Edits to a minibinder against a Sphingomonas STAS/SEC14 domain protein

The target was a STAS/SEC14 domain-containing protein from an unclassified Sphingomonas.

Target sequence: MPDSLKIDDAAFTIRIDPARRMLDIDLRGLWDPAIVLRFRDALATTLGRLPTLGCPLGQQVTLFDMTQFAVQPRDVLPLLEQIAANPNVTSRRIAIIANSTLLKMQAKRLAPNIALFEARESALAWLAKDGPMGR

Starting binder sequence: DEFDDEEFDELFDLMLLILEALEYGQQKYFEYYFDKLIYKYDEKEVYKLVKRFKKYYKENGGVNEDSEEYQKDMRLLRRFVRALRRRRRR

Predicted starting complex, target first:
Amino acid sequence: MPDSLKIDDAAFTIRIDPARRMLDIDLRGLWDPAIVLRFRDALATTLGRLPTLGCPLGQQVTLFDMTQFAVQPRDVLPLLEQIAANPNVTSRRIAIIANSTLLKMQAKRLAPNIALFEARESALAWLAKDGPMGR
Amino acid sequence: DEFDDEEFDELFDLMLLILEALEYGQQKYFEYYFDKLIYKYDEKEVYKLVKRFKKYYKENGGVNEDSEEYQKDMRLLRRFVRALRRRRRR
């Protein structure tokens, strides 16, 4: 994967899929605040690349694969909420892949406007729909 | 009464961490989070938390009571309650 299309970290991977105008993000493990800050910075870098790839900011969709993500501790959650609430990282649609009910409930509390899926193919189909969430 | 909405949000997240630690046998994480809970709250308060957690789970978990996922999570919650009782006896 070219460096311009991928940021790889022990705790996460962010990929750009230009054909889908999509951020494809894997989240893994149990985080601490330092990991959240690295993720925030990596996300900002990735968003800055989108216009050069023909995707105006805000026109992208985002897929989070959380199947390897743990339930997160209290010192991490407010930082994740800050990232989710930041209008500069807004995507047209946000899909999450998760299998655990405990994790799904945590994710909904962080970002109530996300769509939850158990299969990647279902998430991709939903993300491929045209227009903003309000359509 | 027992927990305002902000306090419940914090305790809910703590309960999630405890139950996940039980599920995967993460004894050190279980002890850390469990001790944080019972240091601040007595047994009656923790039972009220369990009741409210079960209500929230049923209303927001997206699974029915017959599902394996529901039964597994209820077994974890029962293991938590047993640990609470055992700790109080010491």

Nothing here was measured; all structures and effects on binding are computed predictions.

According to the structural model, K36L/L77F greatly decreased binding. Neither binder K36, in helix 2, nor binder L77, in helix 4, had touched the target consistently, and the mutant could not be placed reliably. The contacts did not explain the loss.

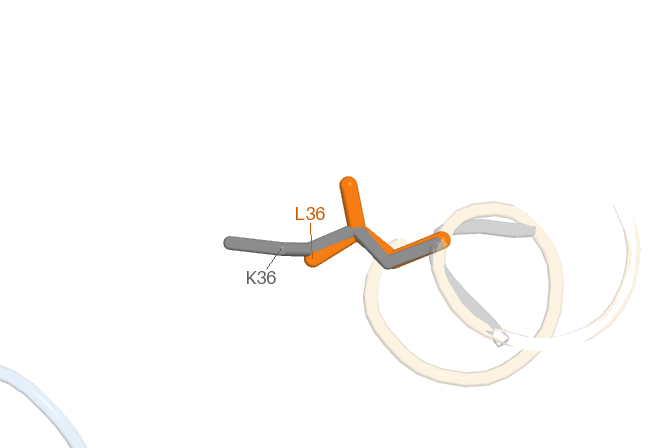
K36L overlaid on the earlier pose, with the old side chain gray, the new one orange and no target residue (blue in the close-ups) near enough to draw. Each close-up shows one of several predicted models, with close polar atoms joined by dashes; the text counts only contacts that most of the models share.

The E69Q mutant was predicted to bind worse than the starting design. Binder E69, in helix 4, had rested against target T101 and hydrogen-bonded to it, including to its backbone. With glutamine the pose became uncertain, perhaps because a neutral amide accepts hydrogen bonds less strongly than a carboxylate.

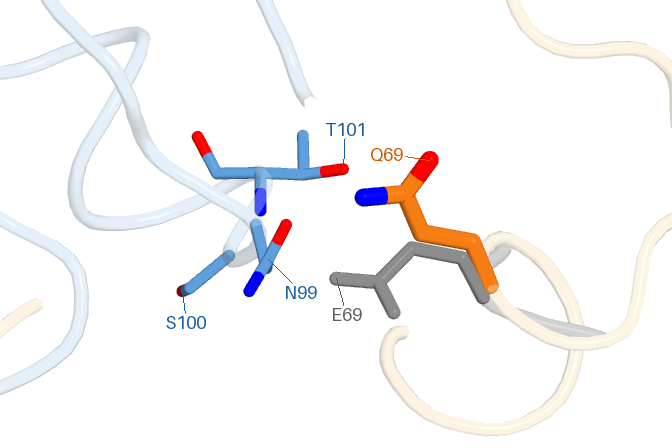
E69Q overlaid on the earlier pose, with target N99, S100 and T101.

In predicted binding, L49V was a step backward. Neither leucine nor valine at this helix 3 position made lasting contact with the target. Nearby binder F53 gained contact with target M105, which left the decline unexplained.

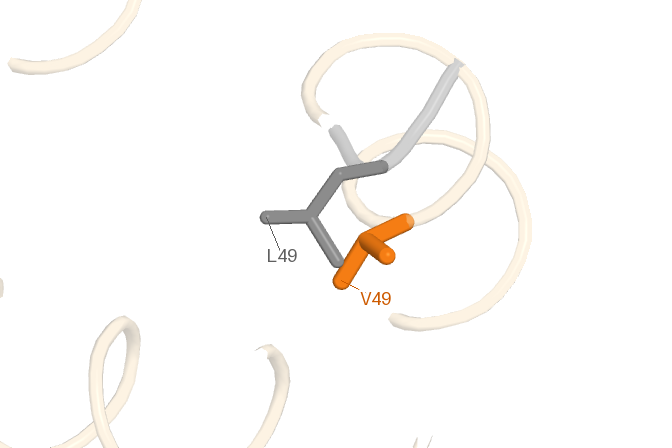
L49V, with no target residue near enough to draw.

The model had F12Q sharply reducing binding. Binder F12, in helix 1, had lain against target M105 and R109, and the mutant had no dependable pose. A polar amide was probably a poor substitute for a ring that could cover both methionine and the aliphatic part of arginine.

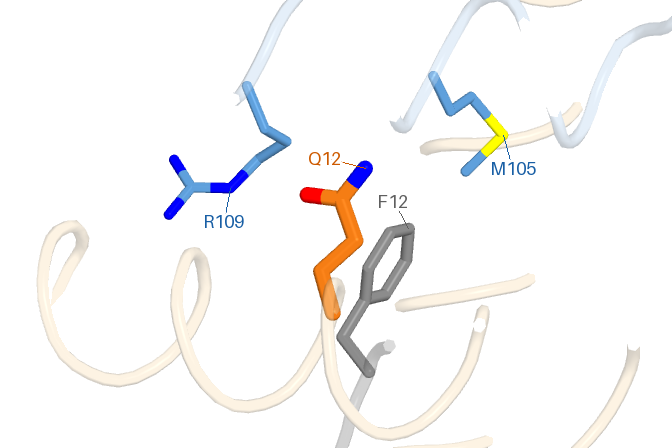
F12Q with target M105 and R109.

The G61D mutant was expected to bind far worse. Binder G61, in the loop after helix 3, had only grazed target T101 and M105. Aspartate left the pose unresolved, possibly because it put a charge beside the nonpolar methionine.

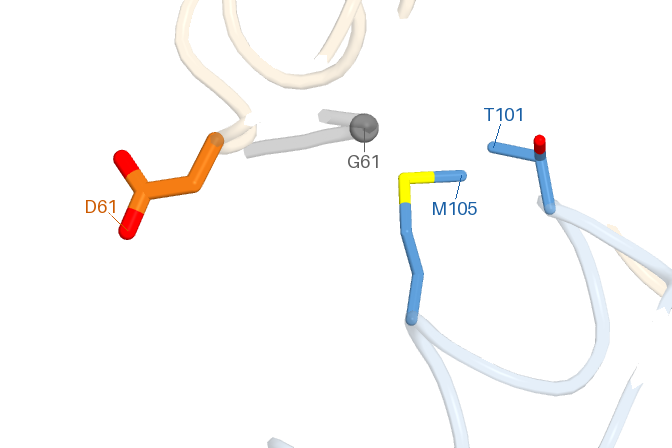
G61D overlaid on the earlier pose, with target T101 and M105.

For computed binding, F12W/E31D was a large setback. The mutant could not be positioned with confidence. Tryptophan may have been too bulky for the place F12 held against target M105 and R109, although the edit at binder E31, a helix 2 residue without regular target contact, could also have contributed.

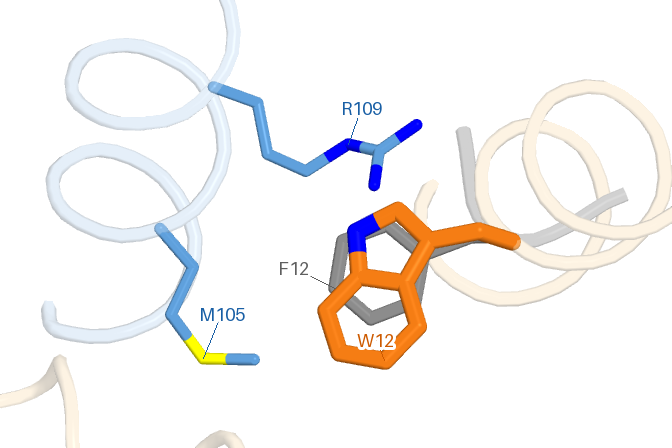
F12W with target M105 and R109.

According to the model, L17A greatly weakened binding. Binder L17, in helix 1, had leaned on target loop residues V71 and P73. Alanine gave no reliable pose, and its methyl group was probably too short to cover this nonpolar patch.

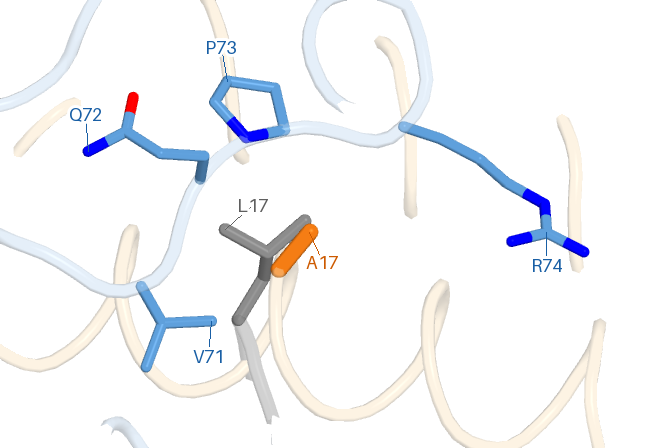
L17A with target V71, Q72, P73 and R74.

The Y57R mutant was predicted to bind much worse. Binder Y57, in helix 3, had sat against target T101 and M105, whereas the arginine mutant found no convincing placement. A flexible cation likely suited this surface less than a flat ring, especially with target K104 and K108 on the same helix.

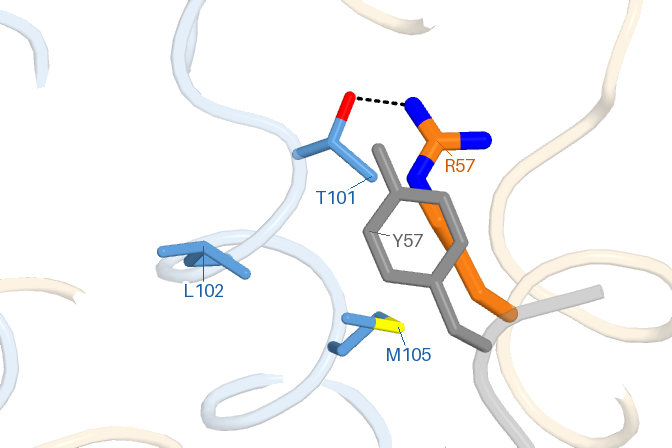
Y57R with target T101, L102 and M105.

In modelled binding, G61M/E69Q was an improvement over the starting design, and it became the best design so far. Where glycine had hardly reached the target, binder M61 lay against target K104 and M105. Q69 kept a hydrogen bond to target T101 but lost the backbone bond and the packing. Binder L16 and F53 gained contact with target M105, and the backbone of binder N60 hydrogen-bonded to target K108, while binder D73 left target L102. Since E69Q alone had fared worse, the gain probably came from methionine adding nonpolar contact, though G61M was not tested by itself.

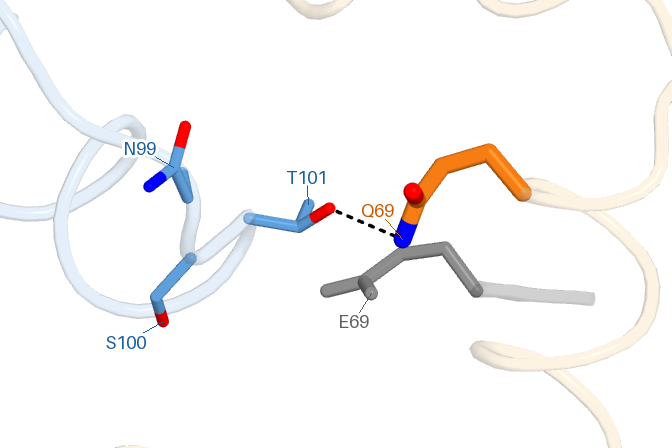
E69Q in the G61M/E69Q mutant, with target N99, S100 and T101.

The structural model indicated that E20I/F53Q strongly decreased binding relative to the new best design. Binder E20, in helix 1, had touched target A70 and V71 and hydrogen-bonded to the V71 backbone, while F53, in helix 3, had met target M105. The mutant had no trustworthy pose. Isoleucine could not make that side-chain bond and glutamine offered less nonpolar surface, so either edit could have been responsible.

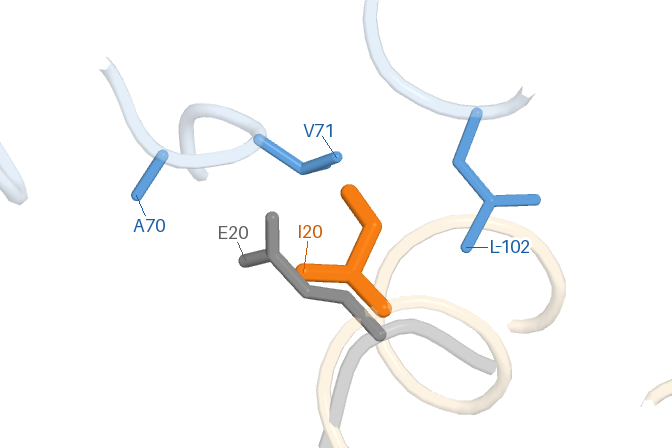
E20I overlaid on the earlier pose, with target A70, V71 and L102.

The Y56F mutant was predicted to bind better and was carried forward with G61M/E69Q. Binder Y56, in helix 3, had contacted target M105 and R109; phenylalanine kept these and added K108. Binder M61 also reached K108 and binder D9 settled against R109, although the N60 backbone bond to K108 was lost. Removing the hydroxyl may have let the ring fit more closely among methionine and the hydrocarbon stems of lysine and arginine.

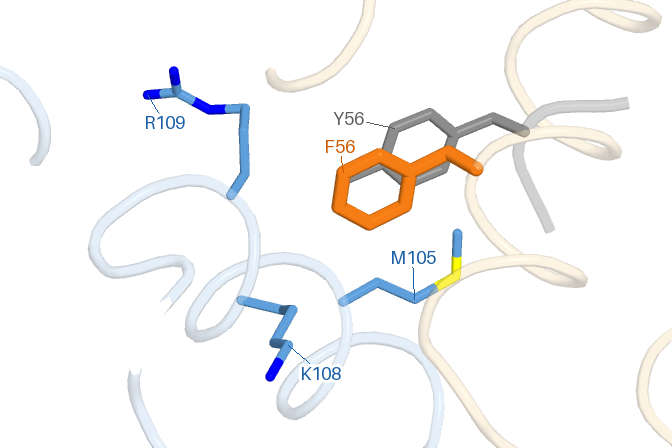
Y56F with target M105, K108 and R109.

In predicted binding, R52D fell far behind the best design so far. Neither residue at this helix 3 position engaged the target consistently, so the contacts gave no explanation. The charge reversal may have disturbed the binder itself.

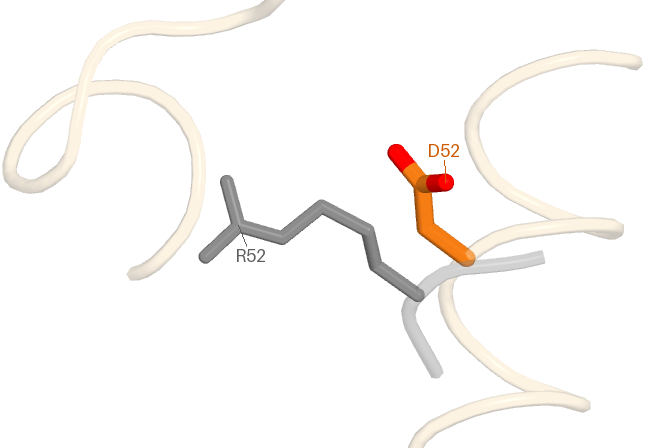
R52D, with no target residue near enough to draw.

According to the model, Y57R/D73L decreased binding substantially. Binder R57 kept contact with target M105 but lost T101. Binder D73, in helix 4, had by now been touching and hydrogen-bonding to T101, whereas leucine only brushed T101 and L102. Binder M61 lost target K108, and binder E10 gained a salt bridge to target R74. The weakened hold on T101 was a plausible cause, but Y57R had already fared badly alone, so the cost of D73L was unknown.

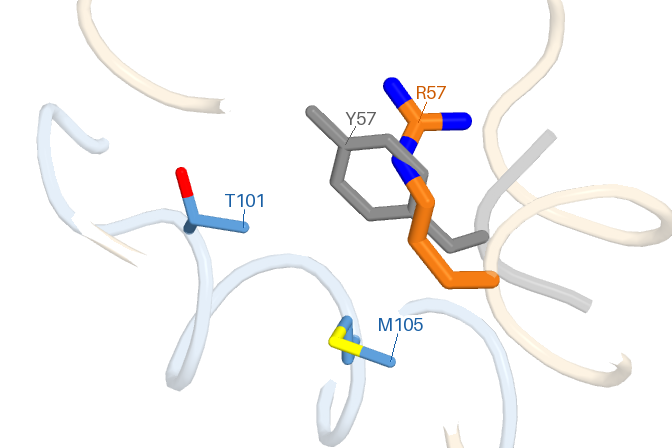
Y57R in the Y57R/D73L mutant, with target T101 and M105.

The L17E/F56W mutant was expected to bind far worse. Binder L17 had rested on target P73, and F56 on target M105, K108 and R109; after the edits the pose was uncertain. A carboxylate beside proline, an oversized ring on the target helix, or both might have been the cause.

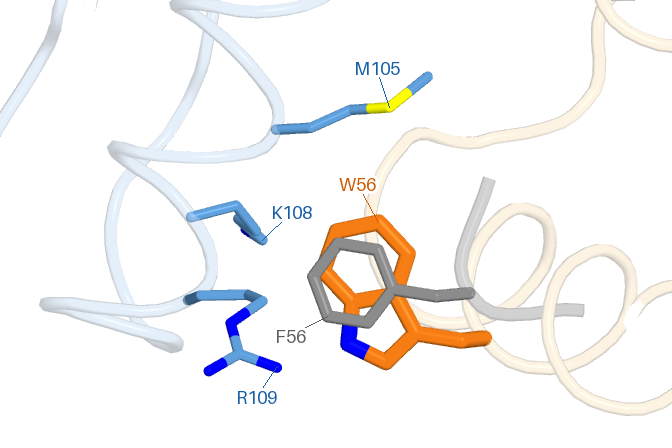
F56W with target M105, K108 and R109.

For modelled binding, Q69N was a large step backward. Binder Q69 had hydrogen-bonded to target T101, but asparagine only skimmed T101 and E118. Binder M61 picked up contact with T101. Being a methylene shorter than glutamine or glutamate, asparagine probably could not reach to make the bond.

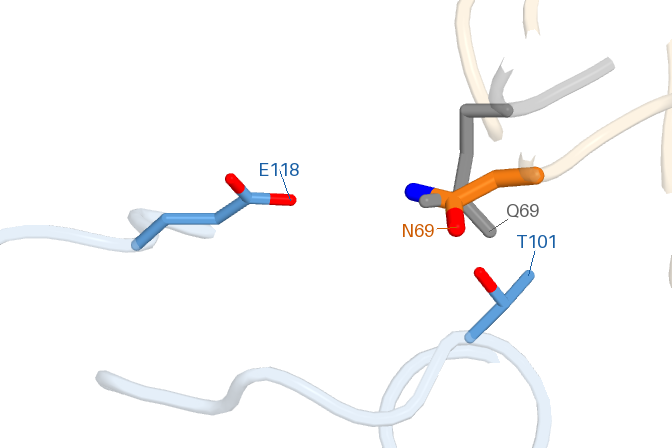
Q69N with target T101 and E118.

The model had E20F/F56A reducing binding. Binder E20 had touched target V71, and phenylalanine spread over A70, V71, S100 and L102. A56, however, gave up the ring's contacts with target M105, K108 and R109, while binder F53 lost M105 and M61 shifted from K108 to T101. Binder D9 traded packing against R109 for a backbone hydrogen bond, and binder Y29 met target L30. The losses around position 56 may have outweighed the gains, but the edits were not separated.

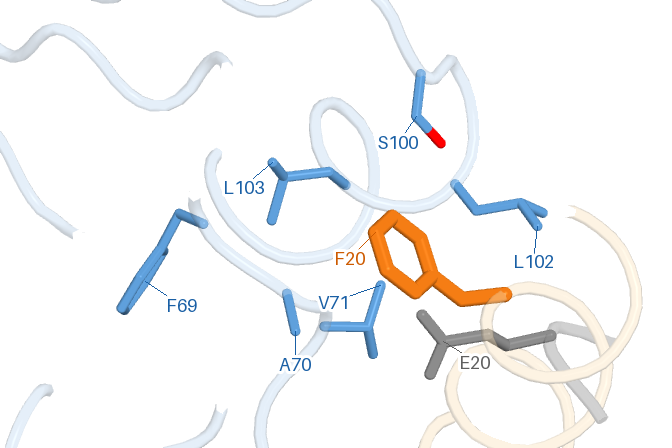
E20F with target A70, V71, S100 and L102 among the residues drawn.

The L14F mutant was predicted to bind about as well as the best design so far and was not kept. Binder L14, in helix 1, had made glancing contact with target R74, and phenylalanine lay against it more fully. Rings can stack on arginine, but this contact apparently added little.

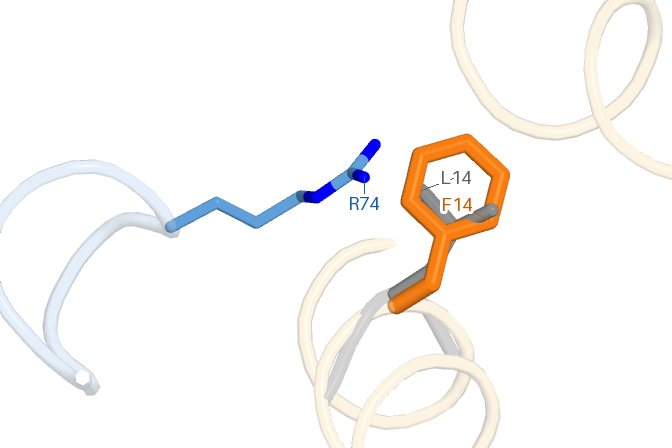
L14F with target R74.

In computed binding, E20N was an improvement, and it joined the retained edits. Binder N20 touched target V71 as glutamate had, while binder L17 lost contact with target P73. The contacts did not account for the gain, though a shorter, neutral side chain may have been easier to accommodate beside valine.

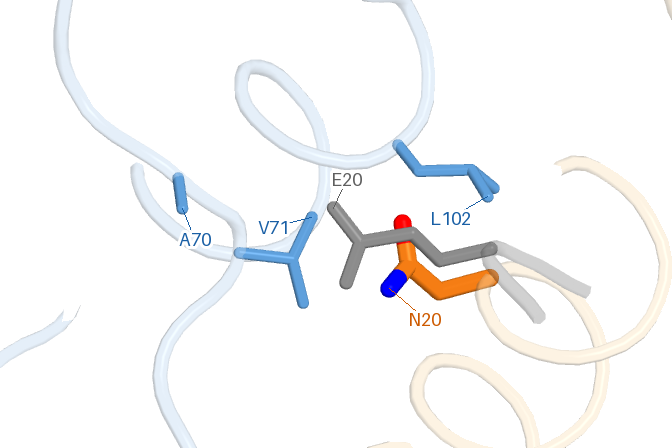
E20N with target A70, V71 and L102.

According to the structural model, D42G left binding essentially unaffected, and it was not kept. This binder loop position had no lasting target contact as either aspartate or glycine.

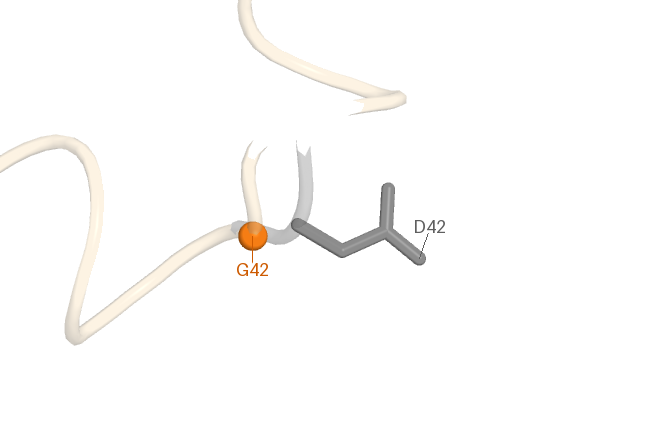
D42G, with no target residue near enough to draw.

The best design overall carried E20N/Y56F/G61M/E69Q. It was predicted to bind far better than the starting design, with a confidently modelled interface.

Final binder sequence: DEFDDEEFDELFDLMLLILNALEYGQQKYFEYYFDKLIYKYDEKEVYKLVKRFKKFYKENMGVNEDSEQYQKDMRLLRRFVRALRRRRRR

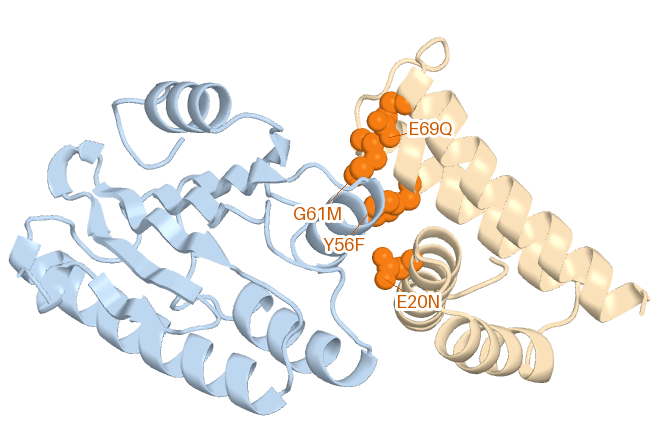
The final complex, with the target pale blue, the binder pale orange and the side chains that differ from the start as orange spheres.

The predictions favored nonpolar cover for the target helix running from T101 to R109. Binder F12, L16, F53, F56, Y57 and M61 surrounded target M105, with L16 and L19 on target L102 and M61 extending to target K104, K108 and L116. The preferred side chains were phenylalanine at 12 and 56, tyrosine at 57 and methionine at 61. Around this core, binder D9 and D13 formed salt bridges to target R109, and binder Q69 and D73 hydrogen-bonded to target T101, with position 69 apparently needing a polar side chain longer than asparagine. Near the target loop, the model preferred asparagine at 20, against V71, and leucine over alanine at 17, which ended against R74.

The predictions argued against glutamine at 12, arginine at 57, aspartate at 61 and shortening at 17 or 69. Tryptophan at 12 or 56 and alanine at 56 also fared poorly, though only alongside other edits. Positions without target contact were not necessarily free to change, as L49V and R52D both lowered predicted binding. Like charges remained close together at binder D9 and target E81, and at binder K36 and target R74, but no mutant showed that relieving them would help.